The starting design is a 90-residue helical minibinder that sits against a bacterial TetR family transcriptional regulator. Its second helix makes most of the contacts, with help from its fourth, across a site built from target loops and helices.

Target sequence: MDREHAVFLLKCHAFVHEDLEHPKMQRGFLGMLRPYNGELVEENFHELMQIIEVLADDLGQPALDREIIACFWSICQLATAWAVYPEGMLRRNGLLTADQEETIEEWIDMISYAVMVLLEGEGQLDEALWGYREYLKRA

Starting binder: NLKKEARKLYARIDDPELLDKLNVYSVILNGNFDVDLDEVLDDLYDLRSKIQDVIDSIDEDDEVEKIAYKYYRGNASDLIEQAKEKIKKQ

In silico complex, binder last:
């Protein structure tokens, strides 16, 4: 995955790409939650973690691409608002199983932590991805 | 830029009645719930009609209207077809 493709997919997962017909706009990380059909698509999470790895150098720069930051922020904020907060539409309607509640919280935490570590400018990719690599050992 | 902002606005539409119903019916129709499918279908037609009313109220912004049609009304139409298919298999 090159950098240009990673940015393309990131916009799709954040539900902001111009190509409304693209499958990742419809079934990406935010798209799978709106509407939610009973399935958390794990491939979306793995793809986002791969995108973070590809964009790690971008996130470590003193000058940041506003759009990349907005995408990661939007993904974490909206997924939390919809699927984690008690008043969120997936929670207030009881649409998530207990395992799914734990899963989506864990995914959001790993994405958010990895981006935070990289944005600190001194964070190492190994440190940013540590939780994700432990997650992969359990699968 | 304007297209990006319109898509962001649609993705964040705070109409919980319409979006809640889309999510609830999407889970019901993709799972194995014991429900009255004729009632679900009737509710989905009503939901699509309400979504169309929202779309008709969007003034002068073709891009917001296209997004609402694709992702609100289109989702309701897909669920209607899913409900019809389940009814045929009863």
């Amino acid at each position: 995955m090159d950098r240009e493709h990673a940015v393309f997919l990131l916009k799709c997962h954040a539900f902001v790409h111009e190509d409304l017909e693209h499958p990742k706009m419809q079934r990406g990380f935010l798209g799978m939650l709106r509407p939610y059909n009973g399935e958390l698509v794990e491939e979306n999470f793995h793809e986002l973690m791969q995108i973070i790895e590809v964009l790690a150098d971008d996130l470590g720069q003193p000058a940041l691409d506003r759009e990349i930051i907005a995408c990661f922020w939007s993904i974490c904020q909206l997924a939390t608002a919809w699927a984690v907060y008690p008043e969120g539409m997936l929670r207030r309607n009881g649409l998530l199983t207990a395992d799914q509640e734990e899963t989506i919280e864990e995914w959001i935490d790993m994405i958010s932590y990895a981006v935070m570590v990289l944005l600190e400018g001194e964070g190492q990719l190994d440190e940013a991805l540590w939780g994700y690599r432990e997650y992969l050992k359990r699968a | 830029n304007l297209k990006k902002e319109a898509r962001k606005l649609y993705a964040r539409i705070d109409d919980p009645e319409l979006l809640d119903k889309l999510n609830v019916y999407s889970v019901i129709l993709n799972g194995n719930f014991d429900v009255d499918l004729d009632e679900v279908l009737d509710d989905l037609y009503d939901l699509r009609s309400k979504i169309q009313d929202v779309i008709d109220s969007i003034d002068e912004d073709d891009e917001v209207e296209k997004i609402a049609y694709k992702y609100y009304r289109g989702n309701a139409s897909d669920l209607i077809e899913q409900a019809k298919e389940k009814i045929k298999k009863q």

All structures and outcomes here are computed predictions about the interface, and none has been checked by experiment. Mutations are always in the binder.

Q: Binder Leu19, in helix 2, rests against target Arg34 and Met89. What does Leu19Thr do?

A: Predicted affinity decreases, and no reliable binding mode emerges. Threonine is probably too short and polar to cover these side chains.

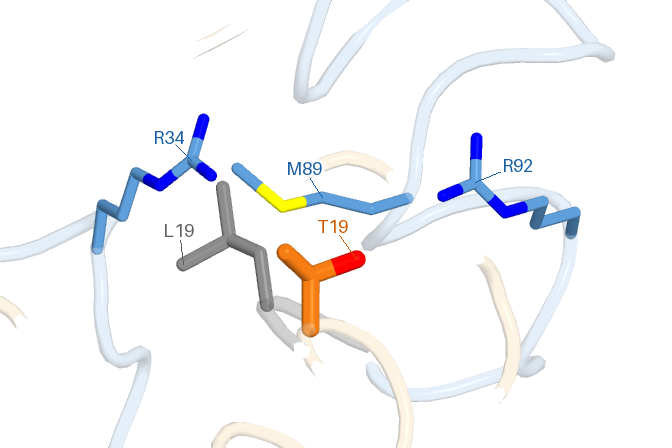
Leu19Thr is shown with the old side chain gray, the new one orange, and target Arg34, Met89 and Arg92 blue. Dashes in these pictures mark polar contacts in a single prediction; the discussion ignores those that don't recur across predictions.

Q: Ala11 in helix 1 has no consistent target contact, and Leu22 in helix 2 grazes target Pro35. How does Ala11Val/Leu22Lys fare?

A: It scores below the incumbent, still the starting design, and its placement is uncertain. Such sparse contacts do not explain the loss.

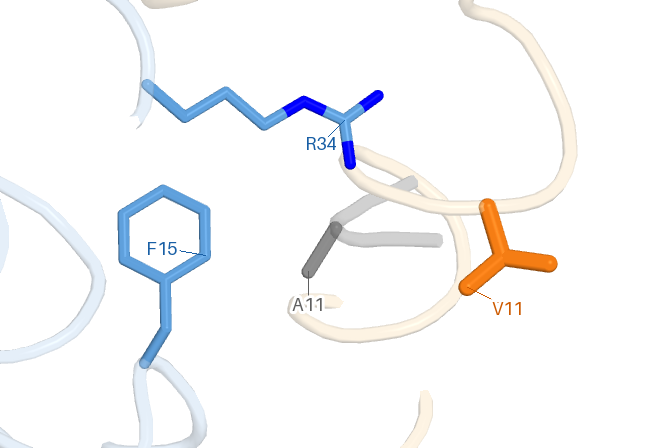
Ala11Val is overlaid on the earlier pose, near target Phe15 and Arg34.

Q: Asp20 in helix 2 forms a salt bridge with target Arg92 and a hydrogen bond with target Asn93. What follows from Asp20Ser?

A: Predicted affinity is far lower, with no dependable pose. Serine lacks the charge and reach that probably let aspartate engage both partners.

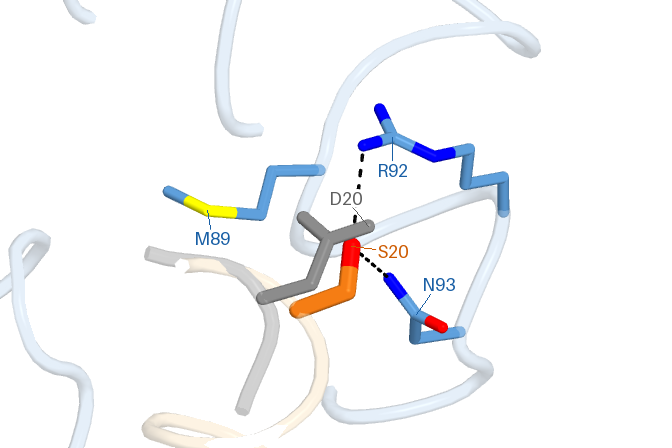
Asp20Ser appears with target Met89, Arg92 and Asn93.

Q: Arg12 in helix 1 brushes target Arg34, as binder Leu22 does target Pro35. What is the effect of Arg12Val/Leu22Phe?

A: The predicted effect is negative, and the complex is poorly defined. Neither original contact offers a clear reason.

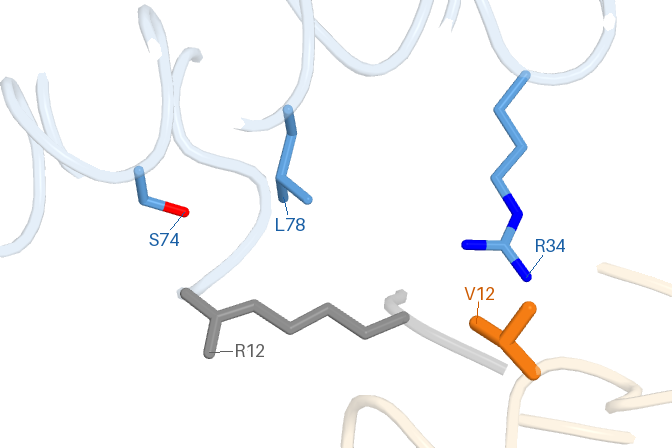
Arg12Val is superimposed on the earlier pose, with target Arg34, Ser74 and Leu78.

Q: Ser26 in helix 2 hydrogen-bonds to the backbone of target Tyr36 and touches target Asn37, while Asn75 in helix 4 meets target Pro35. How does Ser26His/Asn75Val compare?

A: It is predicted to bind worse and cannot be placed reliably. Histidine may be too bulky to reproduce serine's bond, though valine could also contribute.

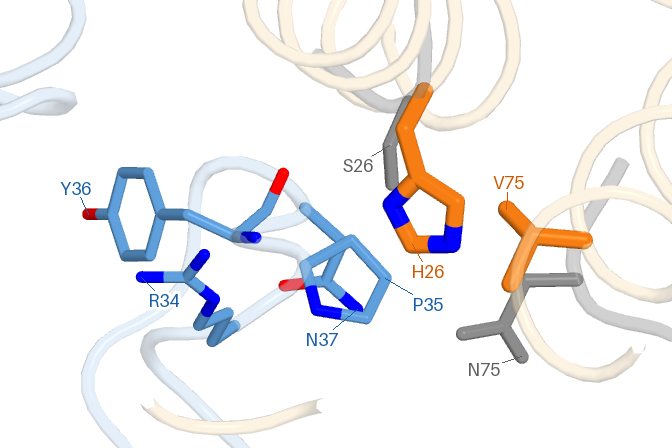
Ser26His/Asn75Val is drawn with target Arg34, Pro35, Tyr36 and Asn37.

Q: Asn23 in helix 2 lies against target Pro35 and Leu95 and bonds to the target's Tyr36 backbone; binder Arg12 skims target Arg34. What about Arg12Tyr/Asn23Leu?

A: Predicted affinity decreases sharply, leaving no trustworthy pose. Leucine's side chain cannot hydrogen-bond, a plausible cause, but it is not tested alone.

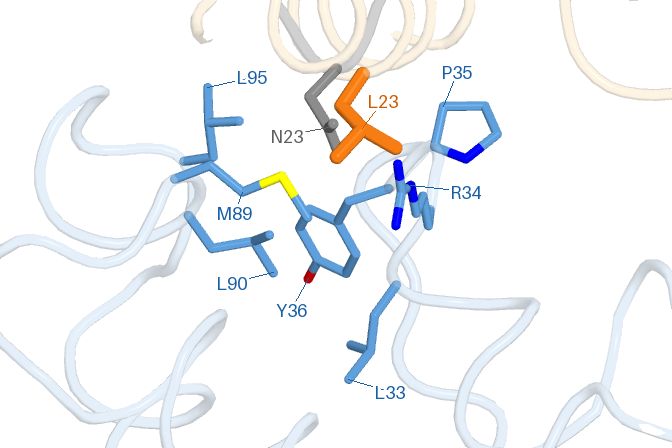
Asn23Leu is laid onto the earlier pose, among target residues including Pro35, Tyr36 and Leu95.

Q: Ser26Ala removes the hydroxyl that meets the target's Tyr36 backbone. Where does this design land?

A: It scores below the incumbent, with an uncertain binding mode. Since alanine adds no bulk and suits a helix, the missing hydrogen bond is the likely cost.

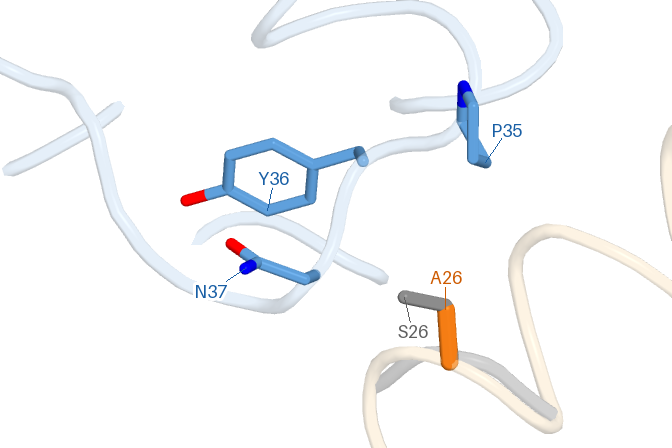
Ser26Ala is shown beside target Pro35, Tyr36 and Asn37.

Q: Arg7 in helix 1 has no regular target partner, and Val24 in helix 2 touches target Asn93. What does Arg7Met/Val24Ile do?

A: Predicted affinity is higher, and this design becomes the incumbent. Met7 nestles against target Phe15, Leu20 and Met25, while Ile24 keeps the Asn93 contact. Binder Tyr10 now touches target Phe15, and binder Tyr72 loses a hydrogen bond to target Arg34. Covering a hydrophobic patch with methionine probably helps, although the two mutations cannot be separated.

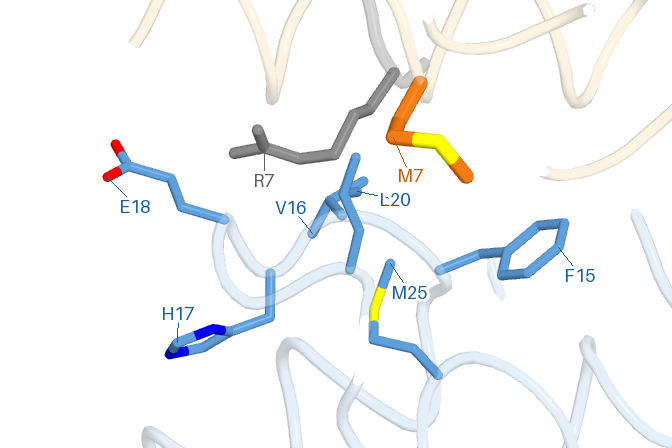
Arg7Met appears among target residues including Phe15, Leu20 and Met25.

Q: Binder Ile24 now leans on target Asn93. How does Ile24Gln fare?

A: It is predicted to bind much worse, and no convincing pose is found. Despite its polar neighbour, this position seems to prefer nonpolar packing.

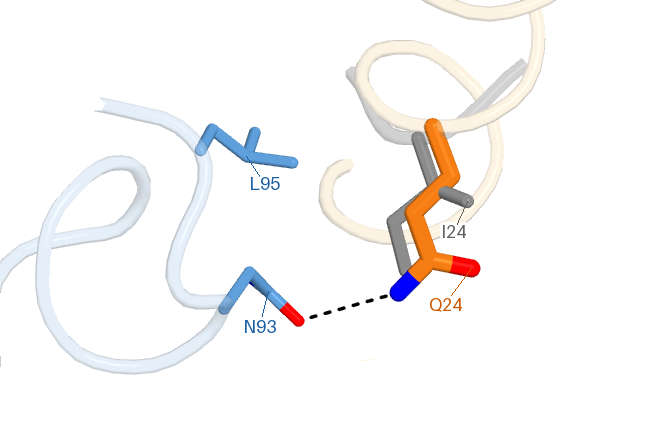
Ile24Gln is drawn with target Asn93 and Leu95.

Q: Lys4 in helix 1 touches target Val16 and pairs with target Glu67; binder Ser26 still bonds to the target's Tyr36 backbone. What follows from Lys4Leu/Ser26Asp?

A: The design scores far below the incumbent and has no reliable placement. Leucine cannot form the salt bridge, and charged aspartate cannot donate a hydrogen bond as serine can, so either may be responsible.

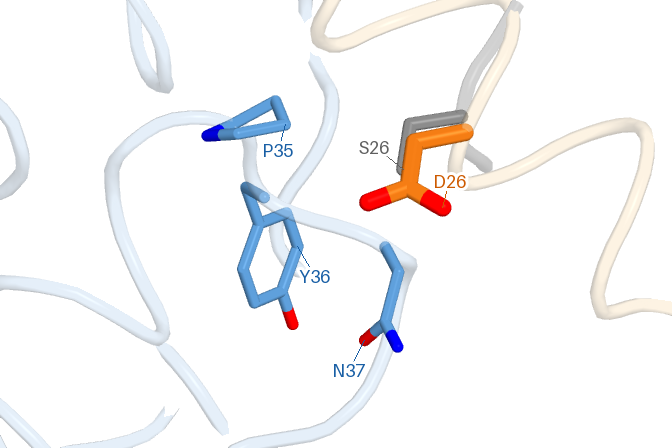
Ser26Asp is overlaid on the earlier pose, beside target Pro35, Tyr36 and Asn37.

Q: Pro16, in a binder loop, only grazes target Arg92, while binder Lys4 engages target Val16 and Glu67. How does Lys4Tyr/Pro16Asp compare?

A: Predicted affinity is about unchanged, so the incumbent stays. Tyr4 makes no lasting contact, but Asp16 forms a salt bridge with target Arg92. One charge pair may offset the loss of the other.

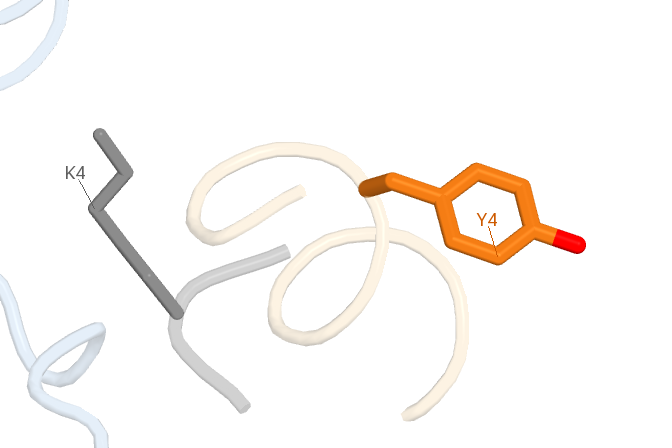
Lys4Tyr is shown with the old binder laid onto the new pose and no target residue close enough to draw.

Q: Binder Lys4 has those same partners, and binder Leu19 currently touches only target Arg34. What is the effect of Lys4Arg/Leu19Met?

A: The predicted effect is positive, and both mutations are carried forward. Arg4 retains target Val16 and the Glu67 salt bridge, Met19 reaches target Met89 as well as Arg34, and binder Lys3 picks up target Glu18. Longer side chains of similar chemistry may fit more closely, though neither earns the credit alone.

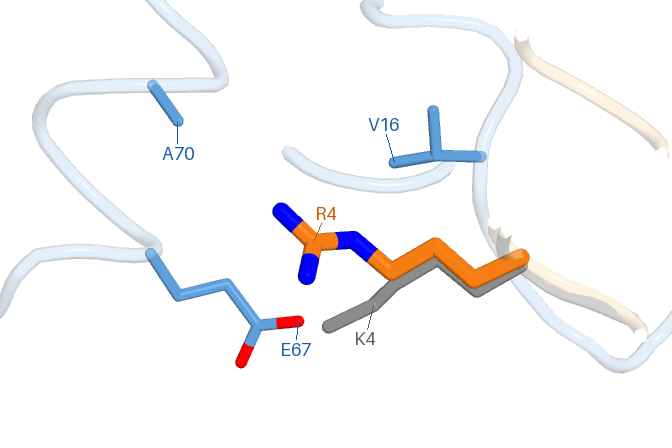
Lys4Arg appears with target Val16, Glu67 and Ala70.

Q: Tyr72 in helix 4 has no persistent target contact in the incumbent. What does Tyr72Met do?

A: Predicted affinity increases greatly, making this the incumbent. Met72 has no persistent target contact either. Elsewhere, binder Asn1 and Lys3 gain contacts with target Glu18 and Leu20, respectively, and binder Tyr10 bonds to the target's Arg34 backbone. Other contacts disappear, including the salt bridge from binder Lys70 to target Glu21. The binder may settle differently, but the contacts do not directly explain the gain.

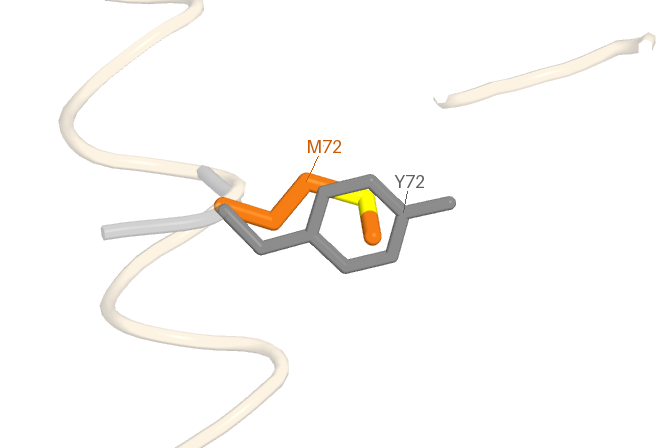
Tyr72Met is shown with no target residue near enough to draw.

Q: Binder Ile24 meets target Asn93, and Tyr71 in helix 4 rests on target Leu20. Where does Ile24Arg/Tyr71Ile land?

A: Its predicted affinity is lower. Both contacts survive, and Arg24 even adds a hydrogen bond to Asn93. A nonpolar preference at position 24 would fit this and the glutamine result, but losing the aromatic ring at 71 may also matter.

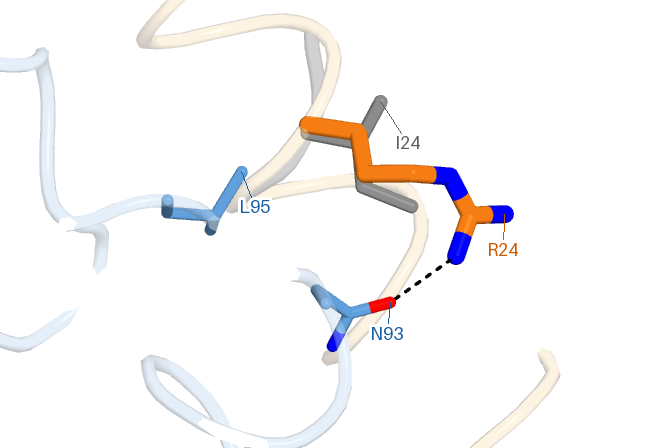
Ile24Arg is drawn beside target Asn93 and Leu95.

Q: Binder Ser26 touches target Pro35 and Asn37 while bonding to the Tyr36 backbone between them. How does Ser26Leu fare?

A: It is predicted to bind worse. Leucine contacts all three residues, but the hydrogen bond is gone, as is one from binder Asn30 to the target's Asn37 backbone. Extra packing apparently cannot replace polar bonds to this loop.

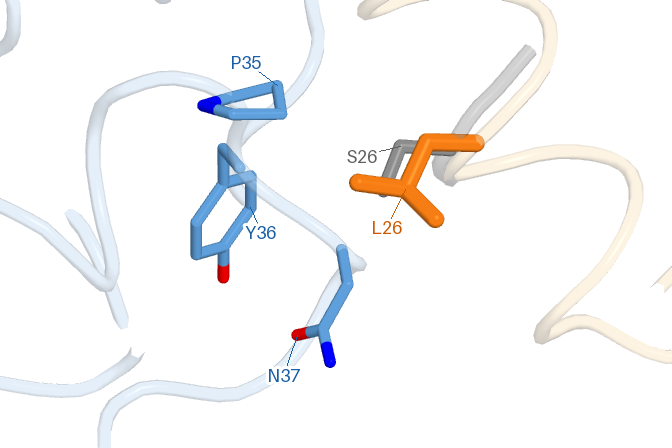
Ser26Leu appears with target Pro35, Tyr36 and Asn37.

Q: Tyr10 in helix 1 contacts target Phe15 and Arg34, its hydroxyl bonding to the latter's backbone; Asn30 in helix 2 bonds to the target's Asn37 backbone. What about Tyr10Phe/Asn30Arg?

A: It scores about level with the incumbent and is not kept. Both side-chain bonds to the target backbone vanish, but Phe10 preserves the ring contacts and Arg30 gains a salt bridge with target Glu39. These changes may cancel.

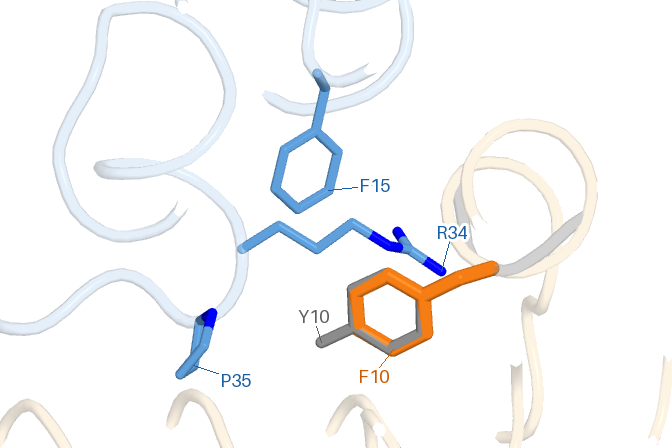
Tyr10Phe is shown with target Phe15, Arg34 and Pro35.

The best design overall carries Lys4Arg/Arg7Met/Leu19Met/Val24Ile/Tyr72Met and is predicted to bind far better than the start, with a confidently modelled interface.

Its sequence: NLKREAMKLYARIDDPELMDKLNIYSVILNGNFDVDLDEVLDDLYDLRSKIQDVIDSIDEDDEVEKIAYKYMRGNASDLIEQAKEKIKKQ

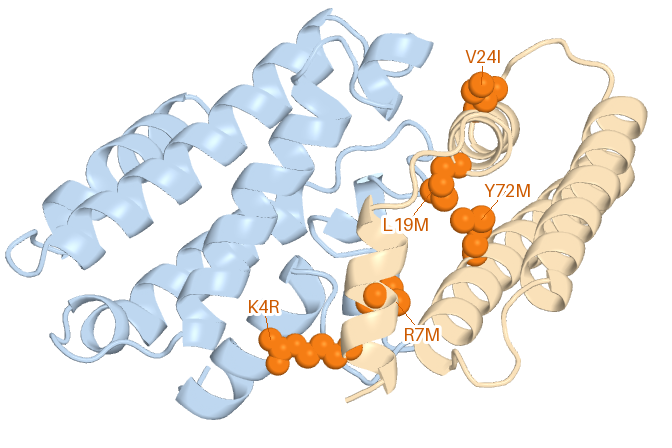
The whole final complex shows the target in pale blue, the binder in pale orange, and side chains that differ from the start as orange spheres.

Against this target, the predictions favor short polar side chains on binder helix 2: Asp20 for target Arg92 and Asn93, and Ser26, probably with Asn23, for the target's Tyr36 backbone. Beside them they favor nonpolar residues, with methionine or leucine at 19 against target Arg34 and Met89, and isoleucine or valine at 24 against target Asn93. On helix 1, paired mutations suggest methionine at 7 for the target's Phe15, Leu20 and Met25 patch, and a positive charge at 4 for target Glu67. Methionine is strongly preferred to tyrosine at 72, apparently indirectly. The predictions argue against replacing Asp20 or Ser26 and against polar side chains at 19 or 24.